User: What surface does this nanobody cover on its target, the BRCT domain of human RNA polymerase II subunit A C-terminal domain phosphatase?

Target: LKSKVLADVAIIFSGLHPTNFPIEKTREHYHATALGAKILTRLVLSPDAPDRATHLIAARAGTEKVLQAQECGHLHVVNPDWLWSCLERWDKVEEQLFPL

Starting nanobody: QVQLQESGGGLVQPGSSLRLSCAASGFTFSDYYMHWVRQAPGKGPEWVSIINPDGHGSNYATSVKGRFSISRDNPSKTLYLQMNSLRPEDSAVYYCARDRGDYDSDKYYEDAIDYRGQGTQVTVSS

Structure prediction before any mutation:
């Protein structure tokens, strides 16, 4: 329970891994799930959808997912250091400190 | 300059095994995802396999899964493909390929490759 600091977080990744590489074998997936986050494979932007994303973690600006997310007002768009900072502190850190 | 040189192809009978090698130079090999891609005469390229930079994770096309094994040796800058239980439909030129690192999850794998070698011919014939 204490270890589930990201329990309300649903993450989609952009620009971090090749399309053909299984996401569950990545270090980002391992550590995000250890912190309690749900990992998504499709970007669902509707705020009412049960499978909507809350966080987009992106390696860079300009990907299609980032462009779509920037028009969405309820989705956090952060660089990967957000996840590593959450892990280092074992706490959900402020997203605004980790812009693209 | 980036160079990739495949070797180890040949003419074999169905059910045989072959091991392909790819010698890499001109870049930091251990930083890149690497692919195998093949192309049969008169057909478009077909993705075969991918391996991550440290060599501990991989994926395969369904047509080869369970028969082919991708690996790498980062100290020697060499990529491998072990091909077992070869079938006539595996006949193709096989290419070693470097992932560009753009990782746009909305793109097909063929858009993600920036360099490939000259290829090595594999022919499986009864």
């Amino acid at each position: 329970l204490k270890s589930k600091v990201l329990a309300d977080v649903a993450i989609i990744f952009s620009g971090l891994h090749p399309t053909n590489f299984p996401i569950e074998k990545t270090r980002e997936h391992y550590h995000a799930t250890a912190l309690g986050a749900k990992i998504l494979t499709r970007l669902v932007l509707s705020p009412d959808a049960p499978d909507r994303a809350t966080h987009l973690i992106a390696a860079r600006a300009g990907t299609e997912k980032v462009l779509q997310a920037q028009e969405c007002g309820h989705l956090h768009v952060v660089n990967p250091d957000w996840l590593w900072s959450c892990l280092e502190r074992w706490d959900k850190v402020e997203e605004q400190l980790f812009p693209l | 300059q980036v160079q990739l040189q495949e070797s180890g192809g040949g003419l074999v009978q169905p059910g045989s095994s072959l091991r392909l090698s790819c010698a890499a130079s001109g870049f930091t090999f251990s930083d890149y995802y690497m692919h195998w891609v093949r192309q049969a005469p008169g057909k478009g390229p077909e993705w075969v396999s991918i391996i991550n930079p440290d060599g501990h994770g991989s994926n395969y096309a369904t047509s080869v899964k369970g028969r082919f094994s991708i690996s790498r040796d980062n100290p020697s800058k060499t990529l491998y493909l072990q091909m077992n239980s070869l079938r006539p439909e595996d006949s193709a030129v096989y290419y070693c390929a470097r992932d560009r690192g753009d990782y746009d999850s909305d793109k097909y794998y063929e858009d993600a490759i920036d360099y490939r070698g000259q290829g090595t011919q594999v022919t499986v014939s009864s």

Advisor: The surface in question is mostly loop, running from target G15 to T26, with helical R27 and Y30 and a separate loop bearing R60 and T63. Numbering is sequential along each chain, not an antibody scheme. All structures and outcomes here are computed, with no experimental check. The starting nanobody, which cannot be reliably placed on the target, is the first incumbent, or best design so far.

User: What does H56→F + D106→P do?

Advisor: The modelled interaction gets much stronger, making this candidate the incumbent. In CDR2, F56 lies against target K25, T26, R27 and Y30, whose side-chain carbons plausibly suit a nonpolar ring. P106 has no lasting contact but might stiffen CDR3. Neither mutation can take sole credit.

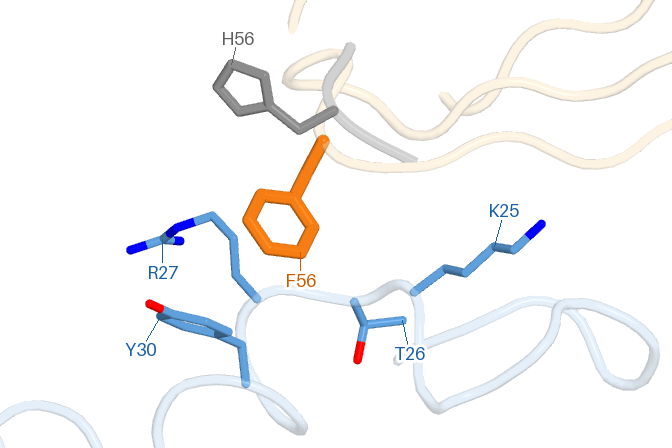
H56→F beside target K25, T26, R27 and Y30, with the old binder overlaid on the new pose (old side chain gray, new orange, target blue). Here and below, any dashes link polar atoms that lie close in one sampled model; the text counts only contacts that most of the models share.

User: And D99→M + D102→Q?

Advisor: This is computed to be unfavorable, so the incumbent stays. M99 rests on target P18, which aspartate only grazes, but Q102 gives up a salt bridge to target R60. Losing that charge pairing may outweigh the polar contacts gained elsewhere in CDR3.

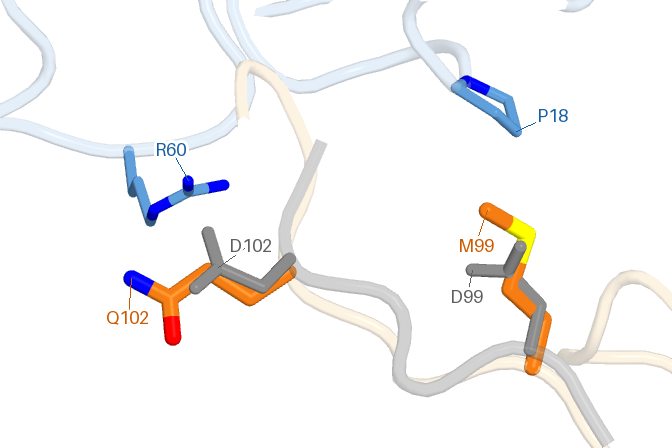
D99→M + D102→Q with target P18 and R60.

User: How about S58→L + P106→N?

Advisor: The modelled interaction gets weaker. L58 keeps the backbone hydrogen bond to target K25 and N106 bonds to target E64, but binder N52 loses its contacts with target F21 and K25. Leucine's bulk may shift CDR2, or removing proline may loosen CDR3.

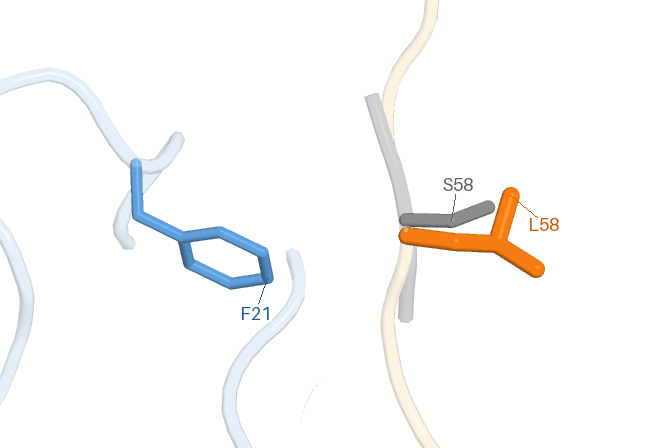
S58→L near target F21.

User: What about N52→S + Y103→F + Y108→T?

Advisor: It is computed to be favorable, and all three carry forward. Like tyrosine, F103 covers target G15 through P18, and it adds a backbone hydrogen bond to target T19. S52 drops asparagine's contacts with target F21 and K25, while position 108 still only brushes target N20. The new bond may help, but no mutation is isolated.

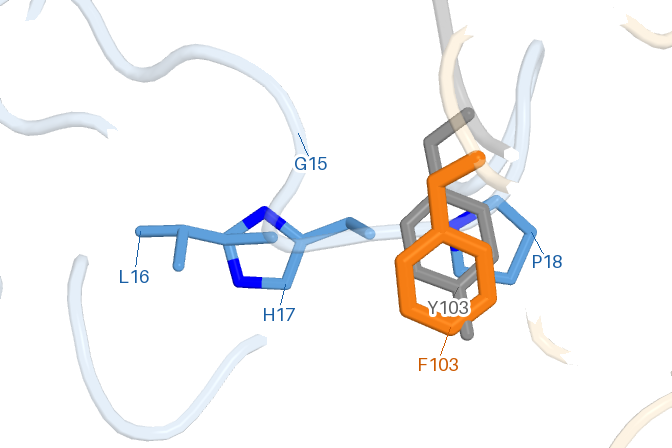
Y103→F against target G15 through P18.

User: How does P53→D + K107→Y + D111→E fare?

Advisor: It is computed to be about neutral and is not kept. D53 gains a salt bridge to target R27, Y107 preserves a backbone bond to target N20, and E111 has no steady partner. Binder I50 loses its packing with target P18, perhaps offsetting the gain.

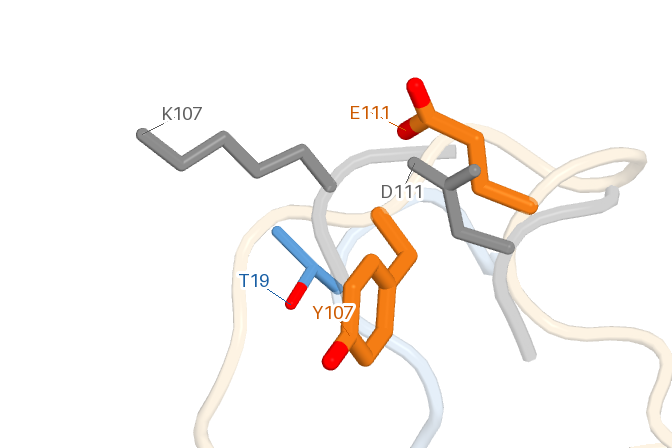
K107→Y + D111→E with target T19.

User: What happens with S58→L + F103→D + Y109→N?

Advisor: The modelled interaction gets much weaker, with no dependable pose. The candidate removes both the ring covering target G15 through P18 and the tyrosine that hydrogen-bonds to the backbone of target N20 and F21. Short polar side chains probably cannot replace them.

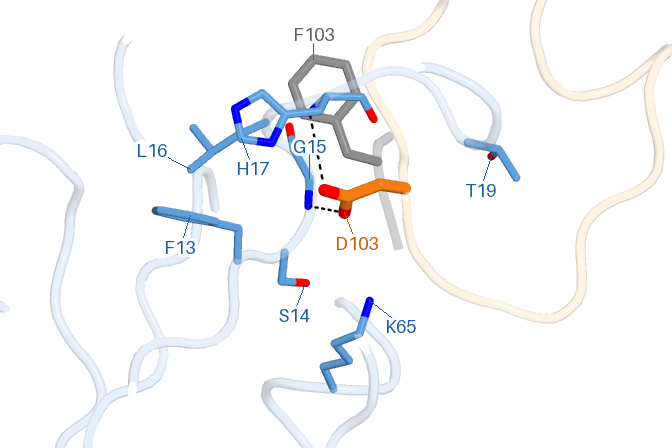
F103→D near target F13 through H17, T19 and K65, with the old binder overlaid.

User: And P53→D + A112→S?

Advisor: The modelled interaction is essentially unchanged, and the incumbent stands. Neither position holds a steady contact, so aspartate at 53 does not always reach target R27. Binder D104 trades its salt bridge with target R60 for a hydrogen bond to target S14.

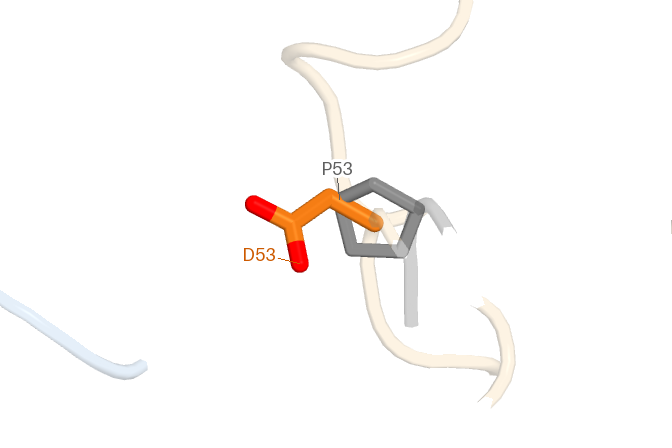
P53→D, with no target residue close enough to draw.

User: What comes of D54→W + F103→K + T108→L?

Advisor: It is computed to be strongly unfavorable, and the placement becomes uncertain. Tryptophan cannot reproduce D54's salt bridge to target R27, and lysine puts a flexible, charged chain where F103 lies on the target loop. Either seems costlier than replacing the peripheral T108.

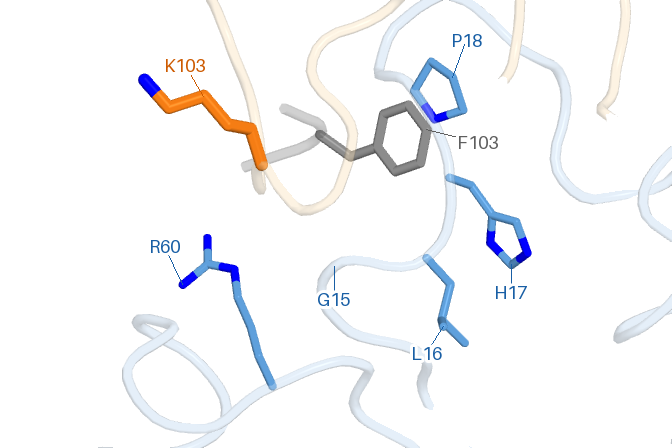
F103→K with target G15 through P18 and R60.

User: How about F56→E + F103→I + D104→Y?

Advisor: The modelled interaction gets far weaker, leaving no trustworthy pose. Both phenylalanine rings disappear, along with the acid that pairs with target R60. Their separate costs cannot be untangled.

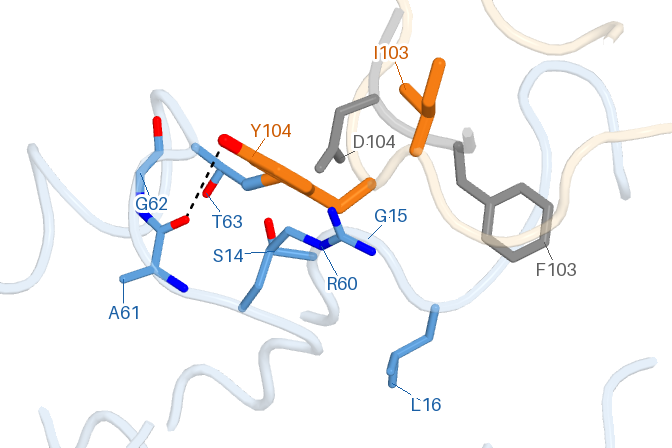
F103→I + D104→Y among target S14 through L16 and R60 through T63.

User: What does P53→D + E110→L + D111→E do?

Advisor: The modelled interaction gets stronger, giving a new incumbent. D53 forms a salt bridge with target R27, and binder D54 settles against the same arginine. Positions 110 and 111 have no steady contact before or after. Since earlier candidates containing P53→D are neutral, the contacts do not fully explain this gain.

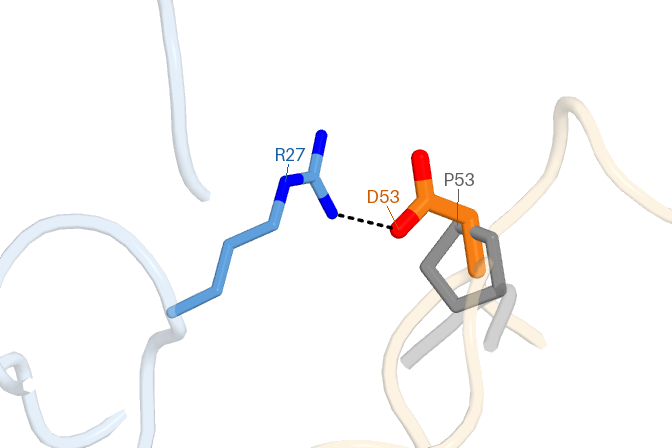
P53→D beside target R27.

User: And D53→P + S58→T?

Advisor: This is computed to be roughly neutral, so D53 and S58 stay. Proline gives up the salt bridge to target R27, suggesting that this bridge contributes little. Threonine, small and polar like serine, retains the backbone bond to target K25.

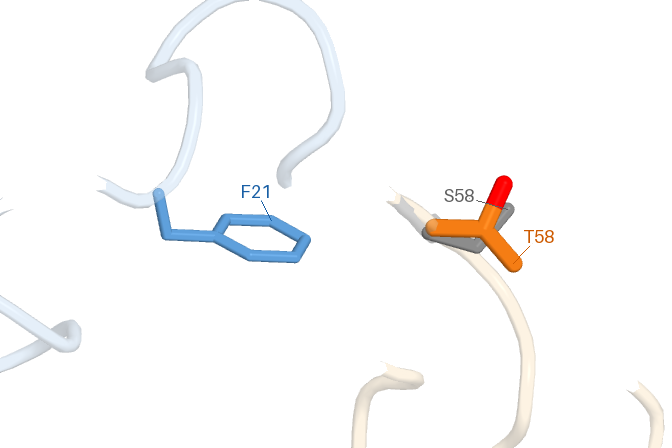
S58→T near target F21.

User: What about Y33→W + G57→F + P106→S?

Advisor: The computed effect is very unfavorable, with no reliable placement. In the incumbent, Y33 of CDR1 rests on target P18 and F21, G57 skims target F21 and K25, and P106 grazes target T19. Larger rings may crowd this region, though losing proline could also matter.

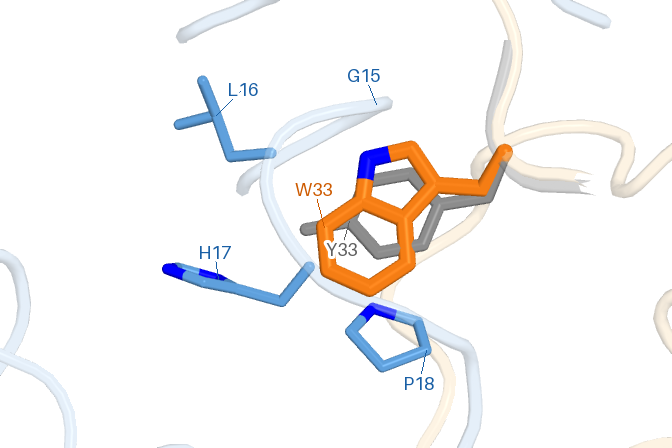
Y33→W near target G15 through P18, with the old binder overlaid.

User: How does N59→I + P106→N fare?

Advisor: The modelled interaction weakens. I59 extends its packing from target P22 to F21 and K25, but binder S58 and K107 lose their backbone bonds to target K25 and T19. Extra nonpolar contact may not repay those bonds. P106→N, here only brushing target T19, also appears in an earlier unfavorable candidate.

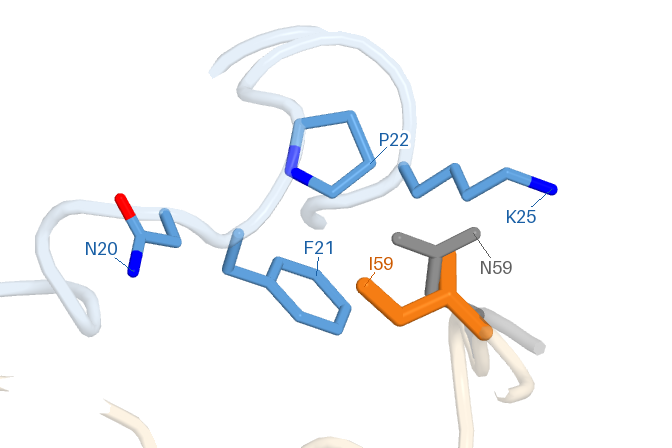
N59→I with target N20, F21, P22 and K25.

User: And F56→Y + F103→Y?

Advisor: The modelled interaction holds about level, and the incumbent remains. Each tyrosine covers the same target residues as its phenylalanine, suggesting that both sites accommodate a hydroxyl on the ring.

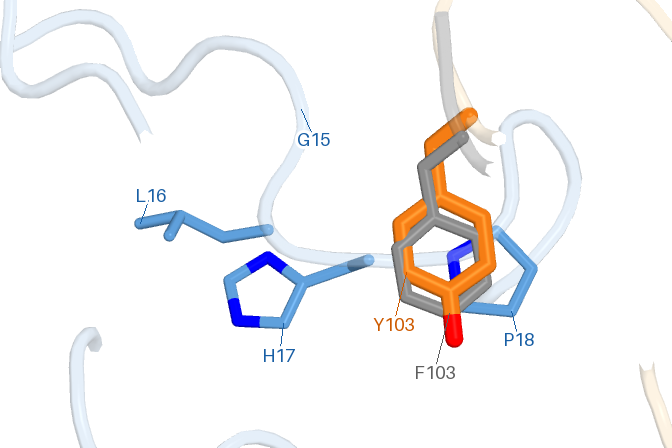
F103→Y against target G15 through P18.

User: What happens with Y33→M + S52→I + F103→T?

Advisor: It is computed to be highly unfavorable. M33 keeps target P18 but loses F21, while I52 presses against target H17 and F21. T103 hydrogen-bonds to the target loop's backbone but no longer covers its L16, and binder D104 loses its salt bridge to target R60. The new bonds apparently cannot make up for the lost rings and charge pairing.

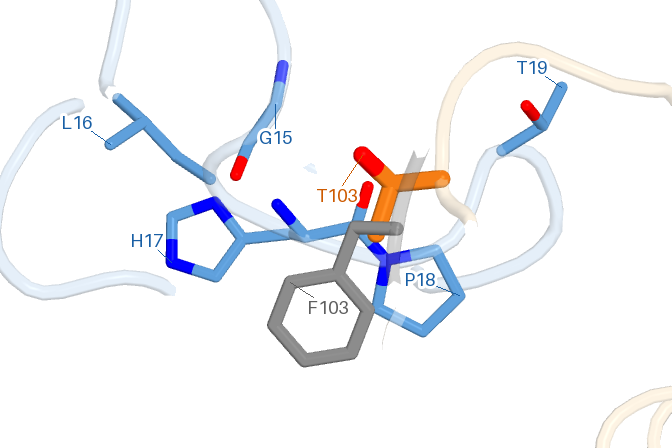
F103→T with target G15 through T19.

User: How about Y32→R + F103→Y + K107→R?

Advisor: This candidate is computed to be about neutral and is set aside. Position 32 still has no steady partner, Y103 keeps the packing along target G15 through P18, and R107 bonds to target T19 through its backbone, as lysine does.

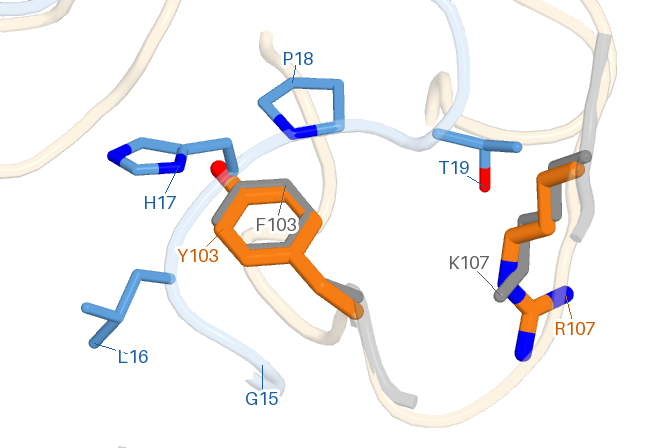
F103→Y + K107→R beside target G15 through T19.

User: What does Y33→L + P106→L + Y109→F do?

Advisor: The modelled interaction gets much weaker, and no clear pose emerges. F109 lacks the hydroxyl that presumably bonds to the backbone of target N20 and F21. L33 has no ring for target P18 and F21, and L106 removes proline's constraint. Any of these could contribute.

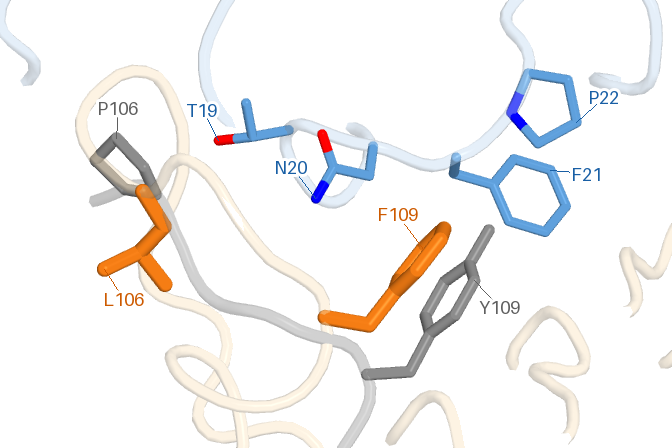
P106→L + Y109→F near target T19 through P22.

User: And F56→E + F103→T?

Advisor: It is computed to be strongly unfavorable, without a credible pose. Glutamate might seem suited to target K25 and R27, but it replaces a ring lying against them, while threonine offers less surface to target G15 through P18. Lost aromatic packing is the likely cause.

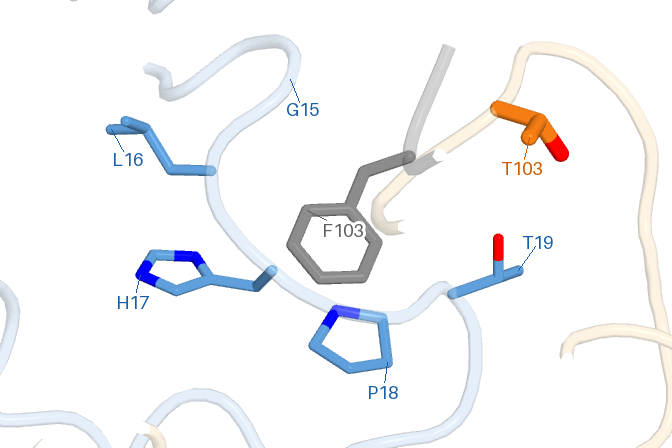
F103→T beside target G15 through T19.

User: Which design is best overall, and what does this target want?

Advisor: The best carries N52→S + P53→D + H56→F + Y103→F + D106→P + Y108→T + E110→L + D111→E. Its modelled interaction is far stronger than the starting nanobody's, and its interface is confidently predicted.

Its sequence: QVQLQESGGGLVQPGSSLRLSCAASGFTFSDYYMHWVRQAPGKGPEWVSIISDDGFGSNYATSVKGRFSISRDNPSKTLYLQMNSLRPEDSAVYYCARDRGDFDSPKTYLEAIDYRGQGTQVTVSS

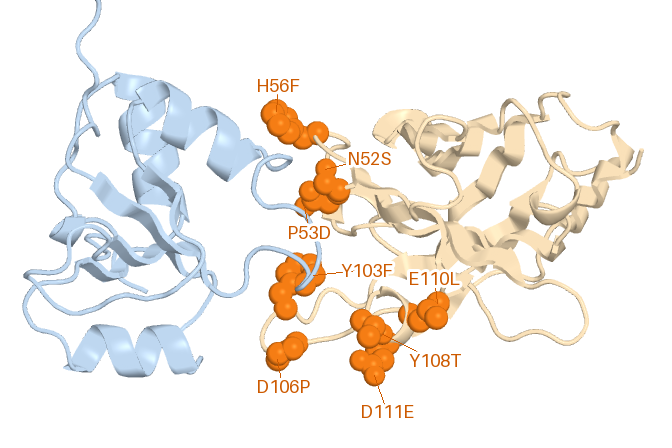
The final complex, with the target pale blue, the binder pale orange and side chains that differ from the start as orange spheres.

The predictions favor phenylalanine or tyrosine at binder 56, against target K25, T26, R27 and Y30, and at binder 103, along target G15 through P18. They favor keeping binder Y33 and I50 over target P18 and F21, Y109 for the backbone of target N20 and F21, and acids at binder 54 and 104 facing target R27 and R60. Binder 58, 105 and 107 supply backbone hydrogen bonds, seemingly best with a small side chain at 58 and proline at 106.

They disfavor charged or small replacements for the interface rings, added bulk around binder 57 and 58, and removing acids at 54, 102 or 104. Because every candidate combines mutations, these preferences for individual positions remain inferences.